# An antibody Fv against a bacterial BFD-like [2Fe-2S]-binding domain

The binder covers a mostly helical surface of a bacterial BFD-like [2Fe-2S]-binding domain-containing protein. At its centre is a short loop with adjacent asparagines. One side is a helix bearing exposed glutamates, and the other is the C-terminal helix, which presents a largely hydrophobic strip.

Target sequence: MLVCDCNDVMYDVIKEAVKKHGNNQEAIMEETEAGTVCECCLEVECDKVDLPLPLAIEKALEELAKT

Starting design: VH: EVQLVESGGGLVQPGGSLRLSCAASGFTFNIANIHWVRQAPGKGLEWVASIWIYTGNTYYADSVKGRFTISADTSKNTAYLQMNSLRAEDTAVYYCARDGYYRGGYYFNTLAYWGQGTLVTVSS VL: DIQMTQSPSSLSASVGDRVTITCRASQSKYNFVAWYQQKPGKAPKLLIYSASKRASGVPSRFSGSRSGTDFTLTISSLQPEDFATYYCQQDYGGIFTFGQGTKVEIK

Predicted starting complex, target first:
């Protein structure tokens, strides 16, 4: 699942960053480069990606809760 | 319903110690960030400490580093603030707060849920 | 090194007035600014997150905006229940910083 088009960031990369940083979106963006060049994926309504960053973080947290 | 209930406040002498508890319910505790925020009488809000419970990673305000320790016990759904070497300027209401993780995914980097607060008075 | 400079420290206003409160961040890369309302003897309540988005159940008369490092809370038509102290807050690098607060009093 594509999360950031400009830096080609995939969901699995976001999930590992969420393990480390929780919902700290700033730390996730700095580590993964998601949303640091183009900002579409910072909004939940972005249509250029499969899973905008806020929704990717939420999905990752929900998956962590299931362990 | 999300609930946070602080306890353990009271009167303590300078140099003393006190442990605050934050009993949590209504959410999945192990994926929460828990924060302590204090407010001195008649003053503004001051963030004190945070913990990312999943990894146990902690953050502290400079004013409390080395004196205060935040921790969590997932078996009890409870966070703690151990306060050592207390000073008069630590006198405040201490709030426990949870980060803004919420169905819909948009309360990030905020303190969306707050307890009622517990008063700590540091006085001779 | 992160500071949130909130102004004014207090203001007096009448019911129906438009009220504007400003915070300047010493550093701000992103829209990670929140606004809180606090009434005497109560815990703070989240009003605005991500600079401009209303939290659940917050009346539409509350709005937030950003211009550079300046963040603004506006109450379009002040109501009796809005007399309170308001705080801005930033999360930067895992460190939470509050503004000093703005007390909104009845004129």
């Amino acid at each position: 699942m594509l999360v950031c088009d400009c830096n080609d960031v995939m969901y699995d990369v976001i999930k590992e960053a969420v393990k480390k940083h929780g919902n700290n979106q700033e730390a996730i963006m700095e580590e993964t480069e998601a949303g640091t060049v183009c900002e579409c994926c910072l909004e939940v309504e972005c249509d250029k990606v499969d899973l905008p960053l806020p929704l990717a973080i939420e999905k990752a947290l929900e998956e962590l809760a299931k362990t | 319903e999300v609930q946070l209930v602080e306890s353990g406040g009271g009167l303590v002498q300078p140099g003393g110690s006190l442990r605050l508890s934050c009993a949590a319910s209504g959410f999945t505790f192990n994926i929460a960030n828990i924060h302590w925020v204090r407010q001195a009488p008649g003053k503004g809000l001051e963030w004190v400490a945070s913990i990312w419970i999943y990894t146990g990673n902690t953050y502290y305000a400079d004013s409390v580093k080395g004196r205060f320790t935040i921790s969590a016990d997932t078996s009890k759904n409870t966070a703690y603030l151990q306060m050592n070497s207390l000073r008069a300027e630590d006198t405040a209401v201490y709030y426990c707060a949870r980060d803004g993780y919420y169905r819909g995914g948009y309360y990030f980097n905020t303190l969306a849920y707050w307890g009622q607060g517990t008063l700590v008075t540091v006085s001779s | 090194d992160i500071q949130m400079t909130q102004s004014p420290s207090s203001l007096s206003a009448s019911v129906g007035d438009r009220v504007t409160i400003t915070c300047r961040a010493s550093q701000s890369k992103y829209n990670f600014v929140a606004w809180y309302q606090q009434k005497p003897g109560k815990a703070p309540k989240l009003l605005i997150y991500s600079a401009s988005k209303r939290a659940s159940g917050v009346p539409s008369r509350f709005s937030g905006s950003r211009s550079g490092t300046d963040f603004t809370l506006t109450i379009s038509s002040l109501q009796p229940e809005d007399f309170a102290t308001y705080y801005c807050q930033q999360d930067y690098g895992g460190i939470f910083t509050f503004g000093q607060g703005t007390k909104v009093e009845i004129k």

Binder residues carry the prefix VH or VL, and residues without a prefix belong to the target. Numbering runs sequentially along each chain and follows no antibody scheme. Every structure and every verdict on binding here is computed, not measured.

At the start, VH N33 and VH D99 hydrogen-bond to N23 in the central loop. VH I31, VH Y54, VH Y101 and VH F108 lie along the C-terminal helix, while CDR-L1 covers the stretch from Q25 to E30. Each mutant is made from, and compared with, the working design, meaning the best one so far.

1. VL Y92R is predicted to be advantageous and enters the working design. The tyrosine in CDR-L3 only grazes E26, whereas the arginine forms a salt bridge with it, so a positive charge probably suits this acidic helix. Across the interface, VH Y101 and VH Y106 also gain hydrogen bonds to E58.

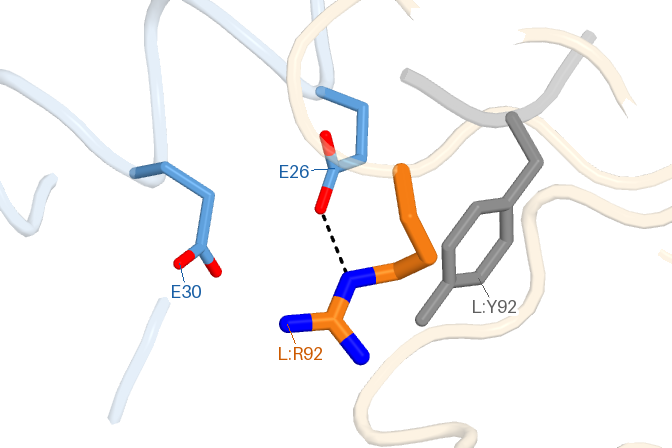
VL Y92R beside E26 and E30, with the old side chain in gray, the new one in orange and target residues in blue. The close-ups each come from a single predicted structure, whose polar contacts are dashed; only those that persist from model to model count as bonds in the text.

2. VH N33V ranks lower and is dropped. The asparagine in CDR-H1 hydrogen-bonds to N23, but valine has no polar group and makes only slight contact. The binder shifts on the target, and VH W52 loses its hydrogen bond to the K19 backbone. This position seems to need a side chain that engages the loop region firmly.

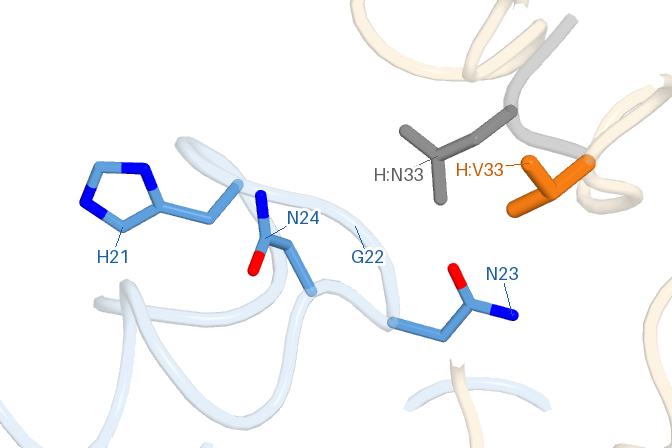
VH N33V with H21, G22, N23 and N24.

3. VL F32Y is predicted to diminish binding, so phenylalanine stays. Its ring, in CDR-L1, rests against Q25, E26 and M29. Tyrosine adds a hydrogen bond to Q25 but gives up M29, and VL Y30 loses its bond to E30. The new hydroxyl apparently does not repay the fit it disturbs.

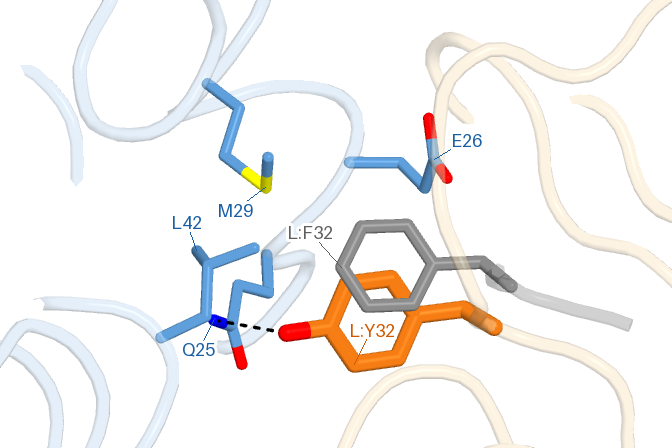
VL F32Y with Q25, E26, M29 and L42.

4. With VH I31Q + VH Y59K, the modelled interaction gets weaker, and neither is kept. The isoleucine covers L61, L64 and A65 on the hydrophobic strip, of which the polar glutamine retains only A65. In CDR-H2, lysine fails to replace the tyrosine's hydrogen bond to H21. Either loss could account for the result.

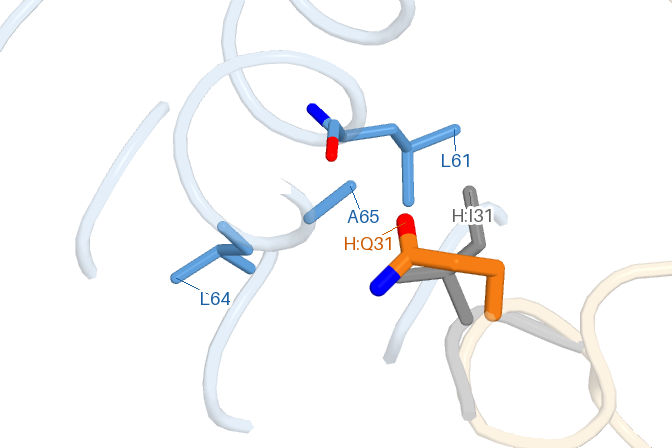
VH I31Q with L61, L64 and A65.

5. VL F32V is predicted to be damaging and is set aside. Where phenylalanine spans Q25, E26 and M29, the small valine scarcely reaches E26. Taken with the tyrosine mutant, this suggests that the site prefers a broad, wholly nonpolar ring.

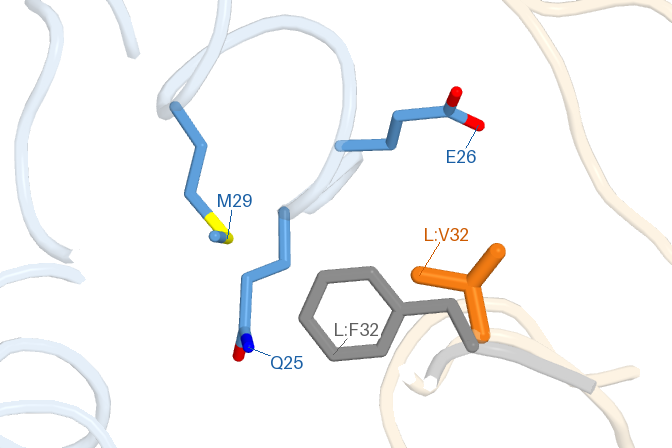
VL F32V with Q25, E26 and M29.

6. VH N33W + VH Y106H is predicted to boost binding, and both mutations are carried forward. Tryptophan trades the hydrogen bond to N23 for one to the H21 backbone and lies against H21 and N24, combining a donor with a wide surface. In CDR-H3, histidine keeps the tyrosine's bond to E58 but moves from V44, P54 and L55 toward N23 and L61. The gain cannot be assigned to either mutation alone.

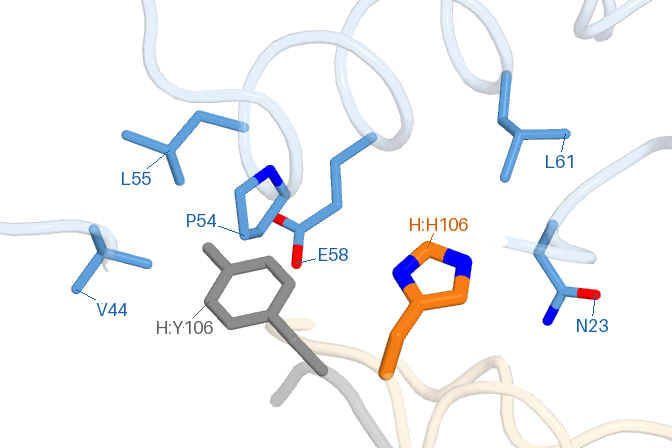
VH Y106H with N23, V44, P54, L55, E58 and L61.

7. VH H106Y + VL R92D ranks far lower, leaving the working design as it is. The restored tyrosine returns to P54 and L55, now without a hydrogen bond to E58. Aspartate removes the arginine's salt bridges with E26 and E30 and sets a negative charge near E26. Repulsion is plausible, but this pair does not show which mutation is responsible.

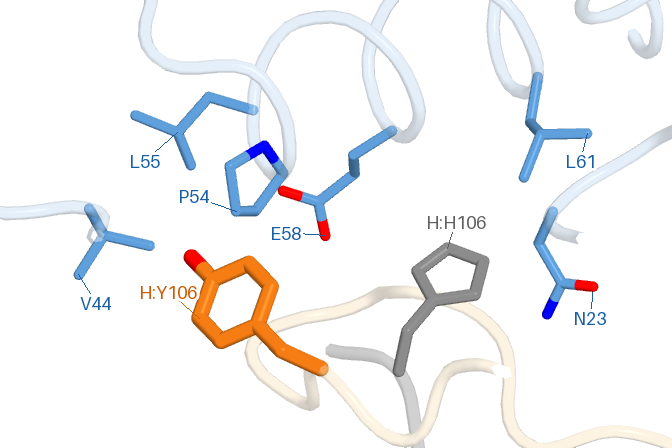
VH H106Y with N23, V44, P54, L55, E58 and L61.

8. VH Y54L makes the modelled interaction much weaker and is discarded. Leucine meets K19 and L64 just as tyrosine does, so the local contacts do not explain the drop. Farther away, VH N109 loses its hydrogen bonds to the backbone of Q25 and E26, which may mean that the CDR-H2 ring helps seat the whole binder.

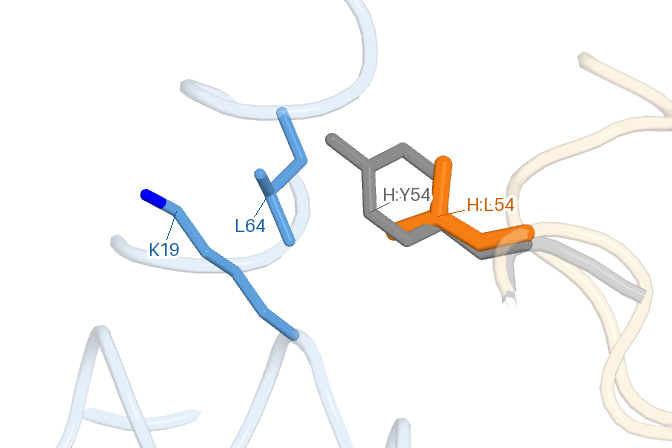
VH Y54L with K19 and L64.

9. VH W33K is predicted to be severely damaging, and tryptophan remains. Lysine only brushes H21, N23 and N24, losing both the ring's close fit and its bond to the H21 backbone. A flexible, charged chain seems a poor substitute for a rigid indole. Like valine earlier, it leaves the loop region loosely held.

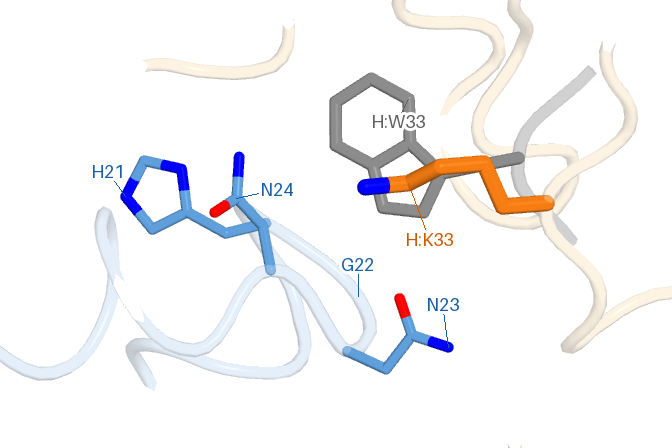
VH W33K with H21, G22, N23 and N24.

10. VH Y54L + VH Y59L ranks far below the working design and is not adopted. VH L54 again touches K19 and L64, while VH L59 loses the tyrosine's faint contact with H21. VH W33 and VH N109 also lose contacts with N24. Since VH Y54L causes a large drop alone, little can be inferred about its partner.

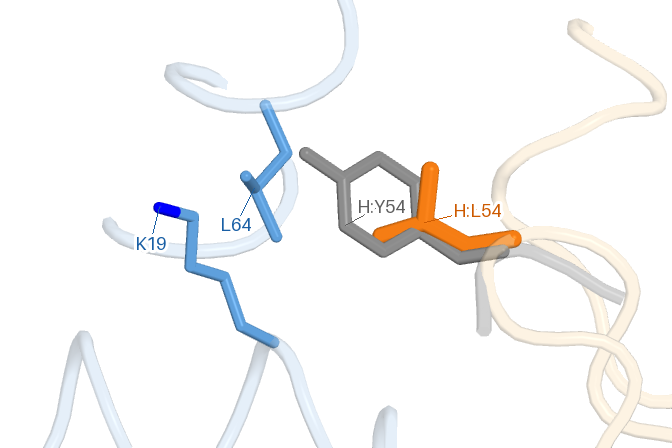
VH Y54L shown against K19 and L64.

11. VH G100D + VL G94V is predicted to diminish binding sharply, so both glycines stay. Aspartate loses the glycine's marginal contact with N23, and valine still only skims N24. Nearby, VH D99 fits less closely against N23 and VH F108 leaves P54. Glycine permits backbone shapes that other residues resist, so a distorted CDR loop is possible, though neither mutation is isolated.

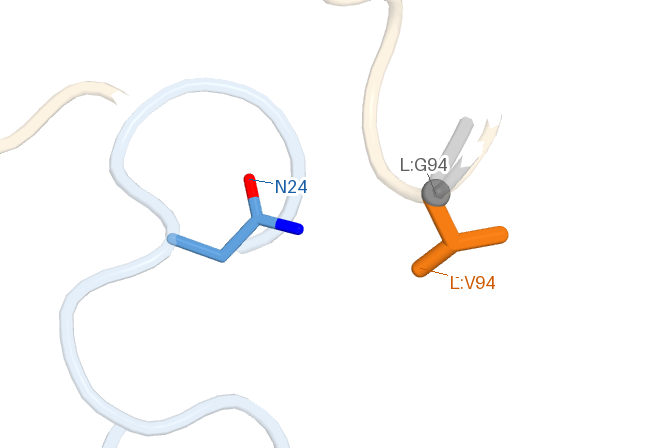
VL G94V with N24.

12. With VH R103K + VL G94H, the modelled interaction gets stronger, and both join the working design. Neither arginine nor lysine at VH 103 makes lasting contact with the target. The histidine, replacing a glycine that hardly reaches N24, hydrogen-bonds to H21 and N24 and nestles against them and A27. The contacts point to this polar ring as the likelier cause, but it is not tested alone.

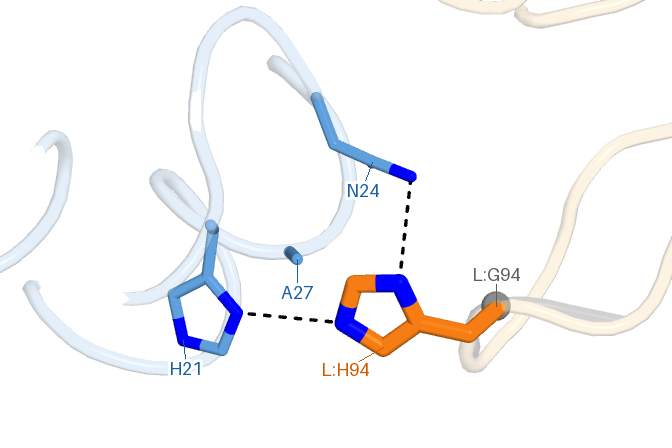
VL G94H with H21, N24 and A27.

13. VH N57D + VL D91S is predicted to be tolerated, with no gain, and is not kept. VH 57 stays at the fringe of K20. Serine gives up the aspartate's hydrogen bond to N24, and VL H94 loses its own bond there. New CDR-H3 contacts with N23, E58 and L61 may compensate.

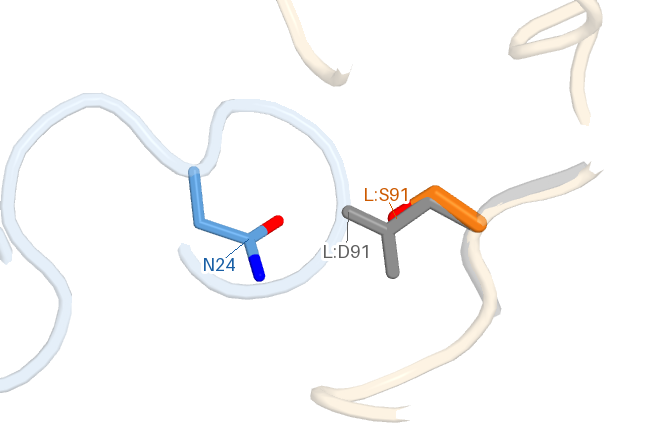
VL D91S with N24.

14. VH N109D + VL R92D ranks about level with the working design, which stands. VH D109 preserves the hydrogen bonds to the backbone of Q25 and E26, though not the one to N24. VL D92 again replaces salt bridges to E26 and E30 with a like charge near E26. The contacts do not explain why this costs so little, and the result cautions against blaming mutant 7 on VL R92D alone.

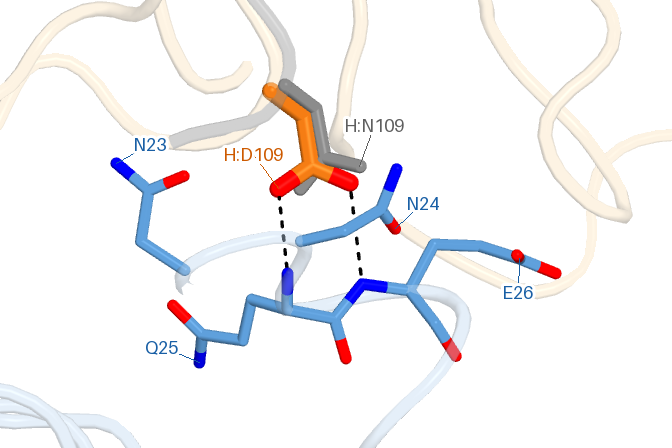
VH N109D with N23, N24, Q25 and E26.

15. VH D99Q + VL K53E is predicted to be highly damaging and is rejected. Glutamine stays against N23 but lacks the aspartate's hydrogen bond, while the charge reversal in CDR-L2 abolishes a salt bridge with E43. VH N109 also lets go of the backbone of Q25 and E26. Separate polar anchors fail together, so their shares are unknown.

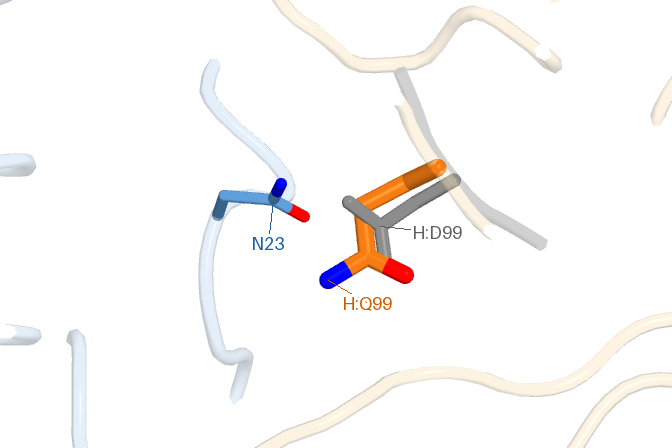
VH D99Q with N23.

16. VH N57I + VH G100D leaves the modelled interaction far weaker, and neither is retained. Isoleucine makes only glancing contact with K20 and H21, much as asparagine does with K20. As in mutant 11, VH D100 finds no stable partner and VH D99 loosens against N23. The repetition casts suspicion on VH G100D without proving it responsible.

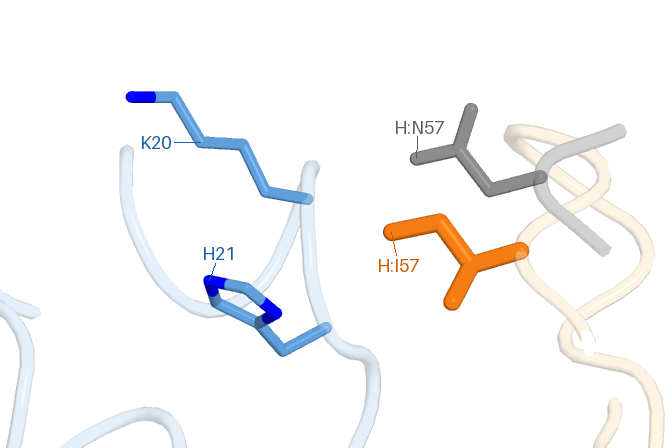
VH N57I with K20 and H21.

17. VH N57D leaves predicted binding essentially unchanged and is not carried forward. Asparagine and aspartate alike only graze K20, and no salt bridge forms. An opposite charge nearby seems to offer little unless the side chains actually meet.

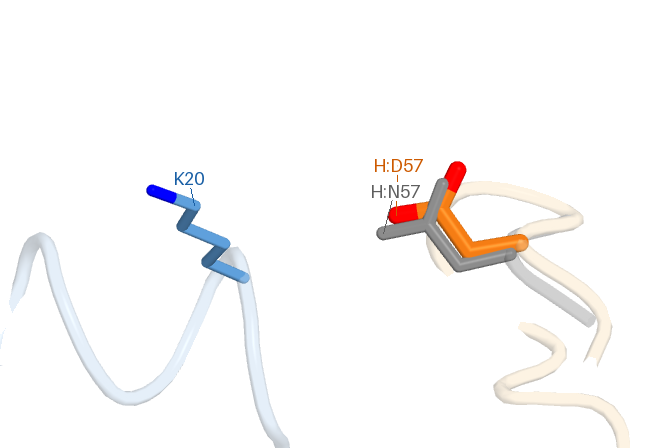
VH N57D with K20.

The best design overall is mutant 12, which carries VH N33W + VH R103K + VH Y106H + VL Y92R + VL G94H. It ranks far higher than the start, and its interface is predicted with confidence.

Final design: VH: EVQLVESGGGLVQPGGSLRLSCAASGFTFNIAWIHWVRQAPGKGLEWVASIWIYTGNTYYADSVKGRFTISADTSKNTAYLQMNSLRAEDTAVYYCARDGYYKGGHYFNTLAYWGQGTLVTVSS VL: DIQMTQSPSSLSASVGDRVTITCRASQSKYNFVAWYQQKPGKAPKLLIYSASKRASGVPSRFSGSRSGTDFTLTISSLQPEDFATYYCQQDRGHIFTFGQGTKVEIK

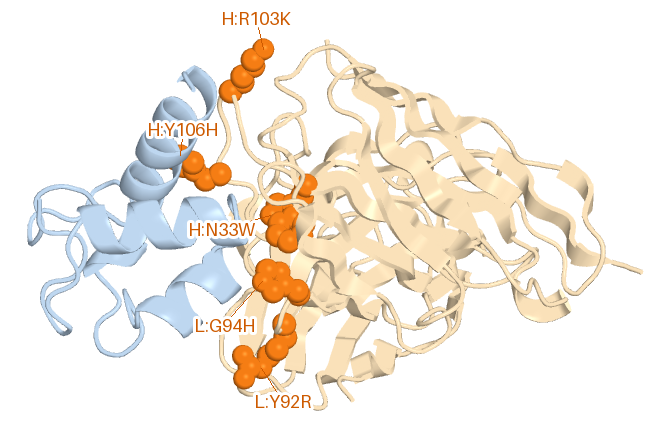
The final complex, with the target in pale blue, the binder in pale orange and side chains that differ from the start as orange spheres.

The predictions favor a binder that surrounds H21 through N24 with side chains able both to fit closely and to hydrogen-bond. Tryptophan at VH 33 and histidine at VL 94 do this, with the more direct evidence for tryptophan. VH D99 holds N23, and VH N109 bonds to the backbone of Q25 and E26, a link that disappears in several of the lowest-ranked mutants.

Along the C-terminal helix, the favored design has a hydrophobic isoleucine at VH 31 and tyrosine at VH 54, supported by the rings of VH Y101, VH H106 and VH F108. On the acidic side, it has phenylalanine at VL 32, tyrosine at VL 30, and positive charges at VL 29, VL 53 and VL 92 facing the glutamates. Arginine at VL 92 improves on tyrosine, although it is not indispensable in every background.

The predictions argue against valine or lysine at VH 33, leucine at VH 54, and tyrosine or valine at VL 32. On the weaker evidence of paired mutations, they also favor keeping glycine at VH 100 and preserving the polar links to N23 and E43.